The target is netrin receptor UNC5B-like isoform X1 from Neoptera, possibly a single domain of it.

Target sequence: MTLYLKKTFTSVPYSVSVETDRNVELRCLPPEGVPPPRVYWLRNNVPIEPDNNMIVSSEGNLLIGQARLQDTANYTCVAENVAAKRLSDPALLTVYGKFSFASITLLRYACMPRG

Starting nanobody, numbered sequentially along the chain: QVQLVESGGGLVQPGGSLRLSCAASGSTSSLSKMGWYRQAPGKQRELVAHIFINGFIKYADSVKGRFTISRDNAKNTVYLQMNSLKPEDTAVYYCNEEQLKRDPRGGGLTPEYESWGQGTQVTVSS

Modelled complex:
């Protein structure tokens, strides 16, 4: 049996913008390979720090339970088996504050921050 | 080894509601994904909804807006609130649990092994 990992991912993550506290899924389907590759993720080209808010699903997708402003970063999917290691192009996740627009719109003249 | 016990199934009229519960027991450390699948006669088992320990939720398109999954981590229990039930929701509903481990390369939690409940029948009929 020939061991291999194709160069081209079946699906790569794409850049996305989401509000804080939303669920986020960054999708990755690895290249075809024998043995089947394992999938893991890099944040700004380094291993994701220990964080129970981020889970890699059995399909290889990066799942963020509640998006935080600090999660804004470039994320790279890595597919690896004994034959090779492949990296996707980075995808930019941008997390923005929900209340930035709502606060401006709702606080026309009624409730100005004091501090 | 995790043991899953479903409850809350039954017979209900179209438009009605049911709430399913699934309690996990046994070696339940580091639980990470619990959810519901269903299987109607002659059909393949399909995802209904699952919830990860980090709060990520996914629903099948056919149940979005009608079903709500929730999780009580202190009790190791997952619930499925099913509203606006239709005859097409008739199936045996199975609880599933997938335990995770930390991946030293990528920092996240990755699946390690899974367990299935025995199933509970939901019948929606006039």
């Amino acid at each position: 049996m020939t061991l291999y990992l194709k160069k081209t991912f079946t699906s790569v993550p794409y850049s996305v913008s989401v509000e804080t506290d939303r669920n986020v899924e960054l999708r990755c389907l690895p290249p075809e390979g024998v043995p089947p590759p394992r999938v893991y993720w890099l944040r700004n080209n380094v291993p994701i720090e220990p964080d129970n808010n981020m889970i890699v699903s059995s399909e290889g997708n990066l799942l963020i339970g509640q998006a935080r402003l600090q999660d804004t970063a470039n994320y790279t999917c890595v597919a690896e088996n004994v034959a090779a290691k492949r990296l996707s192009d980075p995808a930019l996740l941008t997390v923005y504050g929900k209340f930035s627009f709502a606060s401006i719109t709702l606080l026309r003249y009624a409730c100005m921050p004091r501090g | 080894q995790v043991q899953l016990v479903e409850s809350g199934g039954g017979l209900v009229q179209p438009g009605g509601s049911l709430r399913l519960s699934c309690a996990a027991s046994g070696s339940t450390s580091s639980l990470s994904k619990m959810g519901w699948y269903r299987q109607a006669p002659g059909k393949q088992r399909e995802l209904v909804a699952h919830i990860f320990i980090n709060g990520f939720i996914k629903y099948a398109d056919s149940v979005k807006g009608r079903f709500t999954i929730s999780r009580d981590n202190a009790k190791n229990t997952v619930y499925l609130q099913m509203n606006s039930l239709k005859p097409e929701d008739t199936a045996v509903y199975y609880c599933n649990e997938e335990q995770l481990k930390r991946d030293p390369r990528g920092g996240g939690l990755t699946p390690e092994y899974e367990s299935w409940g025995q199933g509970t029948q939901v019948t929606v009929s006039s």

All structures and outcomes here are computed predictions, and none has been tested by experiment.

## Mutant 1

In the binder's CDR3, G108 grazes target M54 and P111 has no steady contact. What comes of G to A at position 108 and P to L at position 111?

Result: The pair is predicted to stabilize the complex, making this the incumbent, the design to beat. A108 forms a backbone hydrogen bond with target V39 and packs against S58, while L111 makes no steady contact. Alanine may steady the loop, though either mutation could contribute.

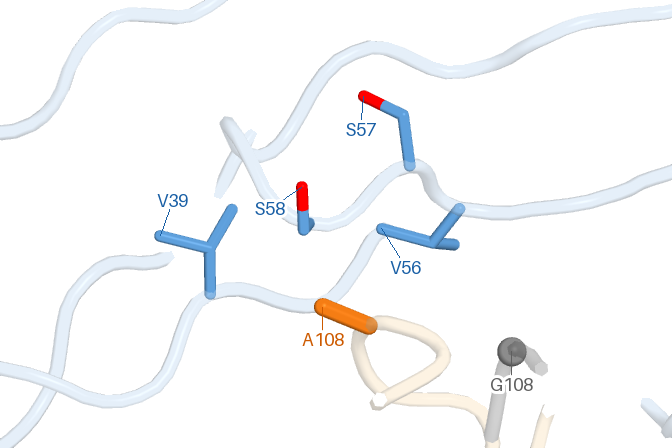
G to A at position 108 near target V39 and S58, with the old side chain gray, the new orange and the target blue. These views use one predicted model apiece and draw its polar contacts as dashes; the text follows the consensus of the predictions, so the two can differ.

## Mutant 2

Binder G55, in CDR2, hydrogen-bonds through its backbone to target N23, and D103 forms a salt bridge with target R38. How do G to K at position 55 and D to A at position 103 fare?

Result: Predicted binding is essentially unchanged, and the incumbent stays. K55 keeps the backbone bond, while A103 loses contact, suggesting that the salt bridge is dispensable.

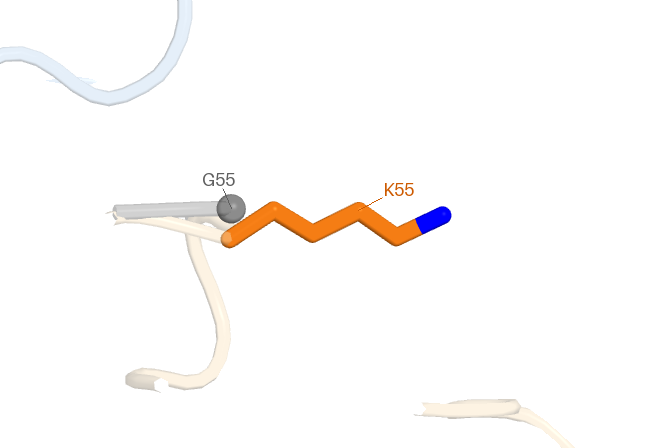
G to K at position 55, with no target residue close enough to draw.

## Mutant 3

The backbones of binder G55 and I57 bond to target N23, and A108 contacts target V39 and S58. What follows from G to V at position 55, I to R at position 57 and A to G at position 108?

Result: The modelled interface deteriorates sharply. The binder adopts a different pose, with V55 against target I55, R57 out of steady contact and G108 brushing target V16 and E25. Losing anchors in both loops may explain the move.

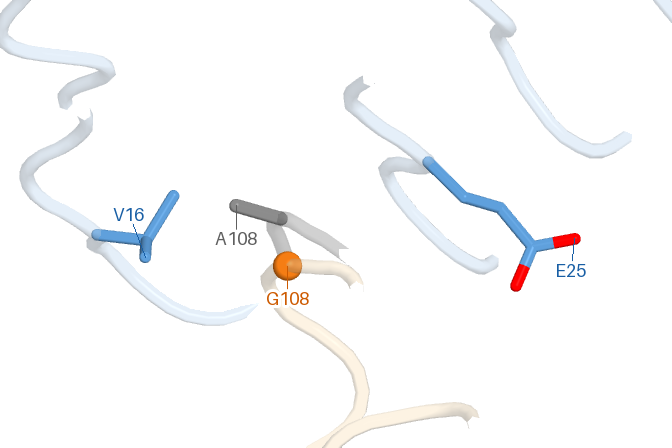
A to G at position 108, with target V16 and E25.

## Mutant 4

Binder I53 has no steady contact, whereas A108 bonds to target V39. What about I to L at position 53 with A to G at position 108?

Result: This mutant is expected to be a much weaker binder. L53 also lacks steady contact, and G108 only skims target V56 and S57. The lost bond and packing make glycine the likelier cause.

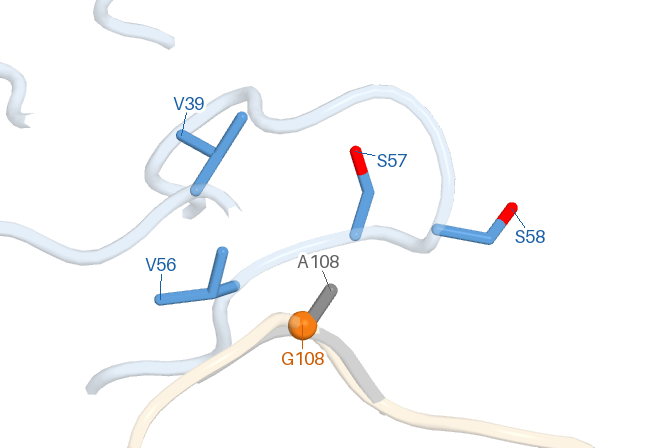
A to G at position 108, with target V39 and V56 to S58.

## Mutant 5

Binder F56 lies against target N23, V24, E25 and L63, and R105 rests on the similarly charged target R38. What happens with F to E at position 56 and R to Q at position 105?

Result: The mutations are predicted to destabilize the complex severely, leaving no reliable pose. Plausibly, glutamate both sacrifices the ring's packing and repels target E25.

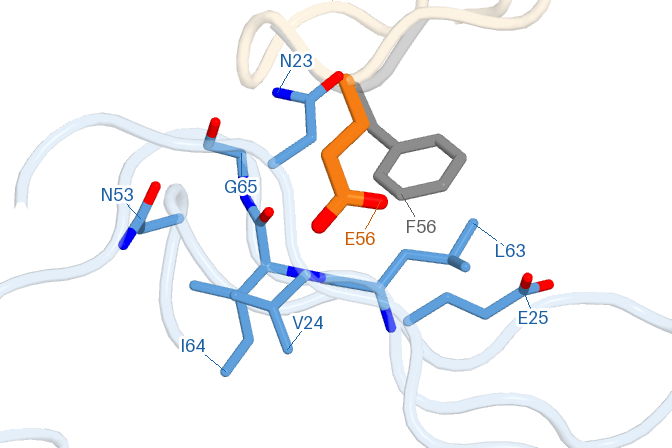
F to E at position 56, overlaid on the earlier pose near target N23, E25 and L63.

## Mutant 6

Binder N54 hydrogen-bonds to the backbone of target N53 and L63, while A108 contacts target V39 and S58. Where do N to G at position 54 and A to I at position 108 lead?

Result: They are expected to reduce affinity greatly. I108 packs against target V39, V56 and S58 without the backbone bond, and G54 barely reaches its neighbours. Extra packing apparently cannot replace the lost hydrogen bonds.

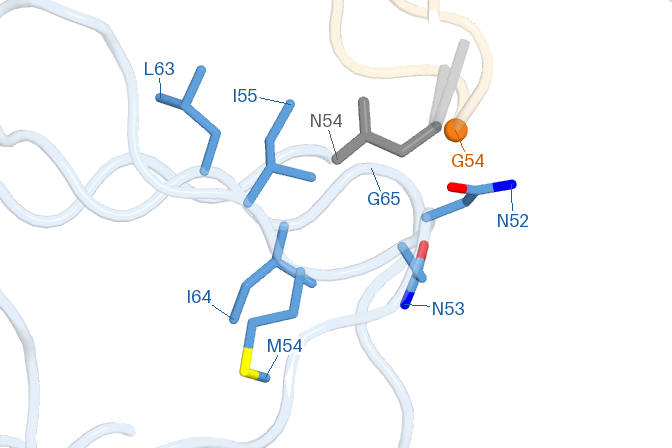
N to G at position 54, with target N53, I55 and L63.

## Mutant 7

Binder F52 covers target I55 and L63, and A108 sits by target V39 and S58. How does the complex respond to F to T at position 52 and A to L at position 108?

Result: The mutant is predicted to bind far worse, and no dependable pose emerges. Threonine may be too small and polar for that hydrophobic patch, though L108 could share the blame.

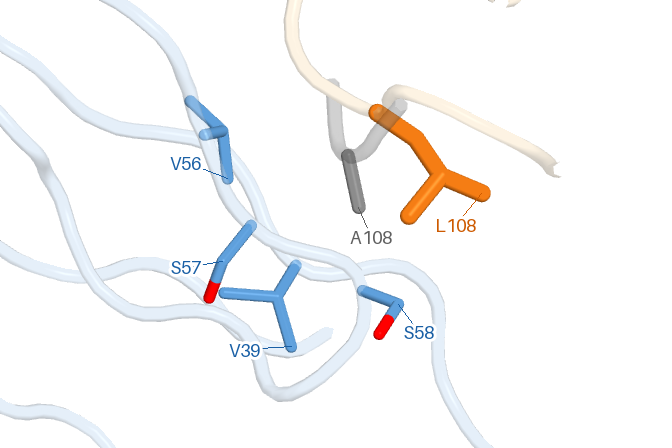
A to L at position 108, overlaid on the earlier pose near target V39 and S58.

## Mutant 8

Binder I57 bonds to target N23, R105 lies against target R38, and L109 packs on target I55 while pairing backbones with V56. What is the effect of I to S at position 57, R to Y at position 105 and L to V at position 109?

Result: The modelled interface improves, and all three mutations enter the new incumbent. S57 adds hydrogen bonding to N23, Y105 lightly touches R38, and V109 keeps the backbone pairing while packing against target S57. Relief of charge repulsion may help, but no mutation is isolated.

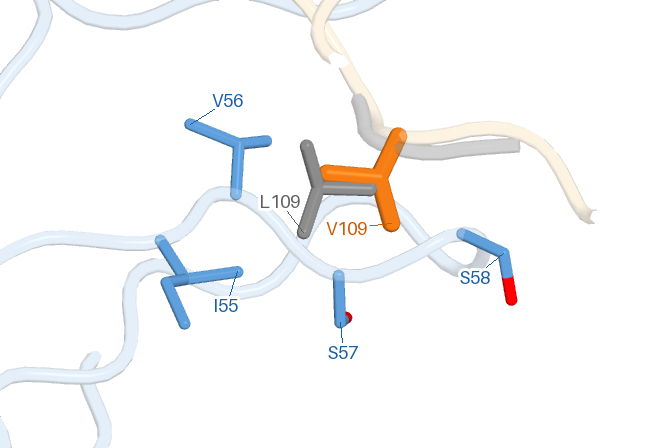
L to V at position 109, with target I55 to S58.

## Mutant 9

Binder F52 rests on target I55 and L63, and R102 hydrogen-bonds to the backbone of target D51 and M54. What do F to E at position 52 and R to G at position 102 bring?

Result: A much weaker binder is expected, with no trustworthy pose. A charge on a hydrophobic patch and the removal of arginine's hydrogen bonds could each be costly.

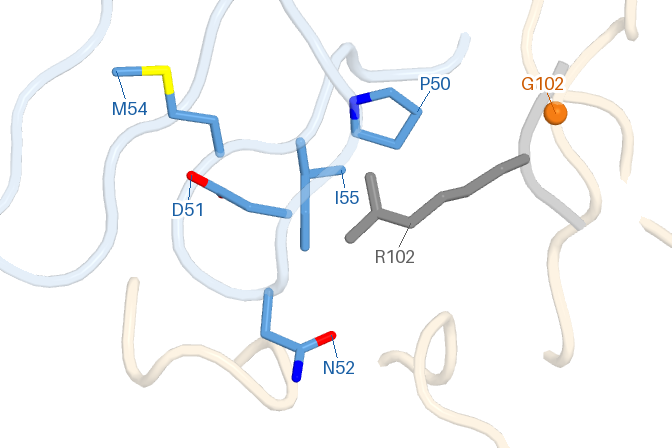
R to G at position 102, overlaid on the earlier pose near target P50, D51 and M54.

## Mutant 10

Binder G107 grazes target V39, Y40 and V56, and V109 pairs backbones with V56. What if we make G to R at position 107 and V to T at position 109?

Result: These are predicted to destabilize the complex substantially. R107 packs against V56, but T109 loses steady contact, and binder R102, D103 and A108 shed interactions. The bulky arginine may displace the loop.

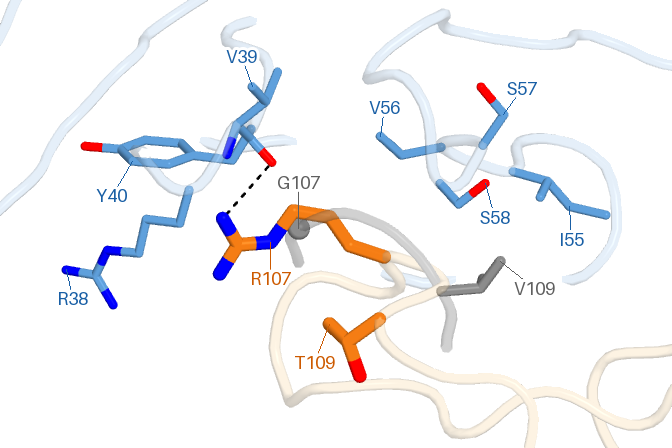
G to R at position 107 and V to T at position 109, with target V39, Y40 and V56.

## Mutant 11

Binder I53 brushes target I55, and A108 now just packs against target S58. How do I to N at position 53 and A to Q at position 108 compare?

Result: The pair is expected to enhance affinity and is carried into a new incumbent. Q108 hydrogen-bonds to the backbone of target V39, S57 and S58 and packs against V39, V56 and S58. Binder Y105 and V109 also gain packing. Since binder N53 hardly touches the target, glutamine's long reach and polar tip are the likelier explanation.

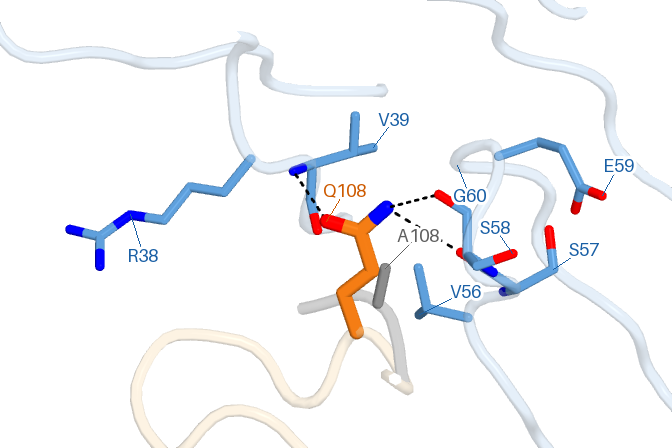
A to Q at position 108, with target V39 and V56 to S58.

## Mutant 12

Binder N53 skims target N52 and I55, while binder N54 bonds to the backbone of target N53 and L63. What results from N to H at position 53 and N to F at position 54?

Result: The modelled interface deteriorates badly. H53 stays peripheral, and F54 packs broadly but cannot make asparagine's hydrogen bonds. Binder G55 also loses its bond to target N23. The site seems to need polar bonding more than bulk.

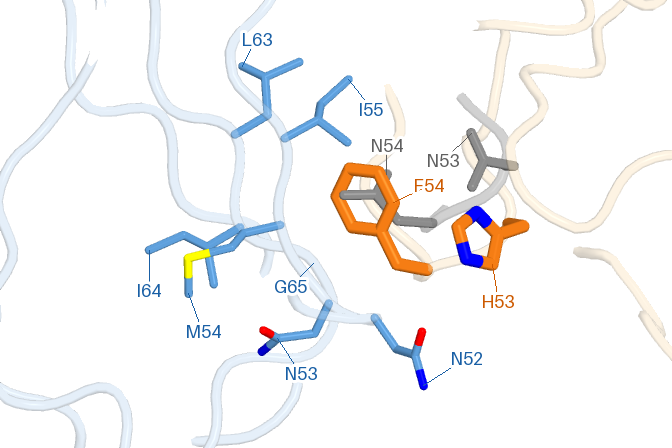
N to H at position 53 and N to F at position 54, with target N53, I55 and L63.

## Mutant 13

Binder Q108 bonds to target V39, S57 and S58, and V109 pairs backbones with target V56. What about Q to G at position 108 and V to L at position 109?

Result: Far worse binding is predicted. G108 retains only glancing contacts, and L109 packs against target I55 and V56 without the backbone pairing. Leucine made that bond in earlier designs, so suspicion falls mainly on glycine.

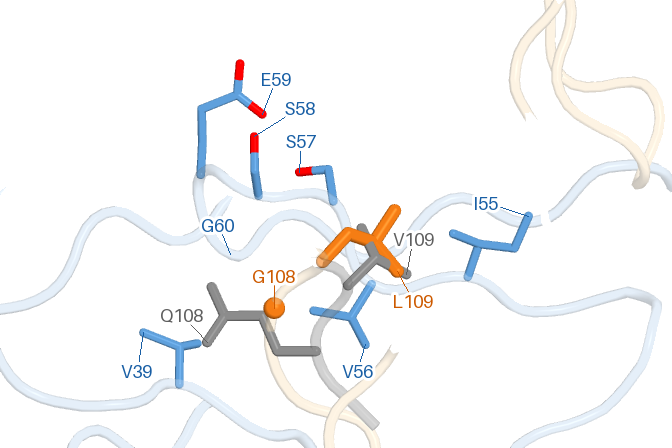
Q to G at position 108 and V to L at position 109, with target V39 and I55 to S58.

## Mutant 14

Binder F56 spans target N23, V24, E25 and L63, S57 bonds to N23, and K58 now forms a salt bridge with E25. What follows from F to L at position 56, S to G at position 57 and K to R at position 58?

Result: The trio is expected to reduce affinity. R58 preserves the salt bridge, but L56 reaches only N23 and L63, and binder positions 55 and 57 lose their bonds to N23. A looser CDR2 probably accounts for the decline.

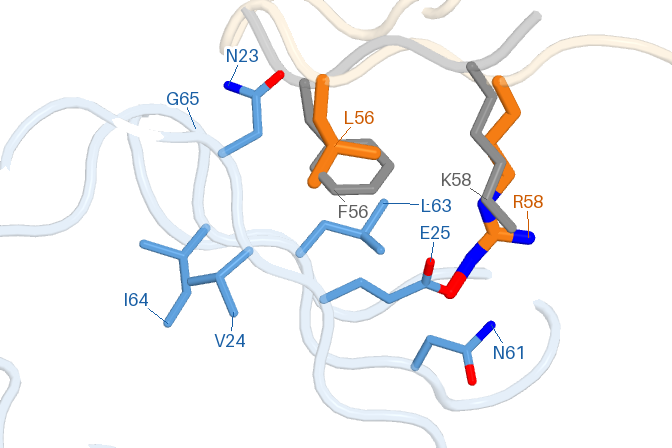
F to L at position 56 and K to R at position 58, with target N23, E25 and L63.

## Mutant 15

Binder F52 packs against target I55 and L63, and D103 now only grazes target R38. How do F to L at position 52 and D to G at position 103 fare?

Result: The modelled interface holds about level, so the incumbent remains. L52 covers the same patch, G103 has no steady contact, and other CDR3 contacts reshuffle. An aromatic ring appears unnecessary at position 52.

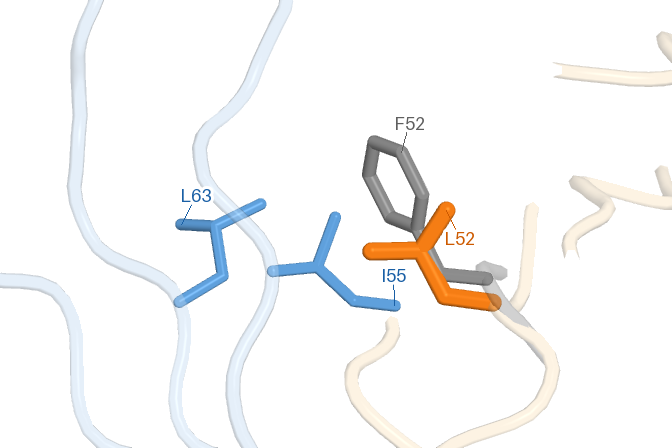
F to L at position 52, with target I55 and L63.

## Mutant 16

Binder F52 contacts target I55 and L63, G55 bonds to target N23, and Y105 lies on target R38. What comes of F to I at position 52, G to L at position 55 and Y to W at position 105?

Result: The mutant is predicted to bind much worse. W105 stays on R38, but I52 misses L63, L55 trades N23 for target N53 and Q66, and binder N54 loses its bond to target N53. The damage probably lies in CDR2.

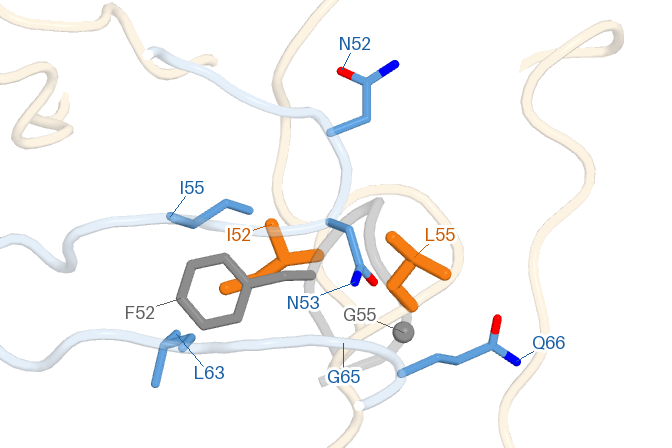
F to I at position 52 and G to L at position 55, with target I55, L63 and Q66.

## What this target wants

Mutant 11 is the best design overall and is predicted to bind far better than the start. It carries the mutations to N53, S57, Y105, Q108, V109 and L111.

Final sequence: QVQLVESGGGLVQPGGSLRLSCAASGSTSSLSKMGWYRQAPGKQRELVAHIFNNGFSKYADSVKGRFTISRDNAKNTVYLQMNSLKPEDTAVYYCNEEQLKRDPYGGQVTLEYESWGQGTQVTVSS

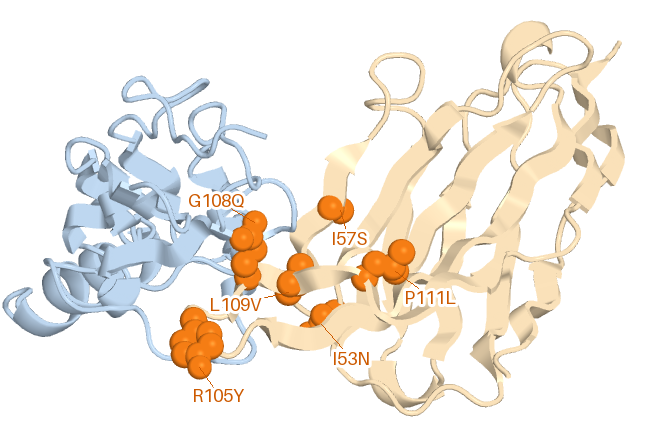
The final complex, with the target pale blue, the binder pale orange and the changed side chains as orange spheres.

In the binder's CDR2, the predictions favor phenylalanine or leucine at position 52 over target I55 and L63, asparagine at 54 to bond with the target backbone, and phenylalanine at 56. They also favor keeping the backbones of positions 55 and 57 bonded to target N23, with a positive residue at 58 facing target E25.

In CDR3, they favor arginine at 102 for backbone hydrogen bonds, an uncharged tyrosine at 105 beside target R38, glutamine at 108 reaching target V39, S57 and S58, and valine at 109 pairing with target V56. D103 appears expendable.

The predictions disfavor glycine at 108, charged or small polar residues at 52, glutamate at 56, replacing N54, and arginine at 107. Because every mutant combines mutations, these preferences remain inferences.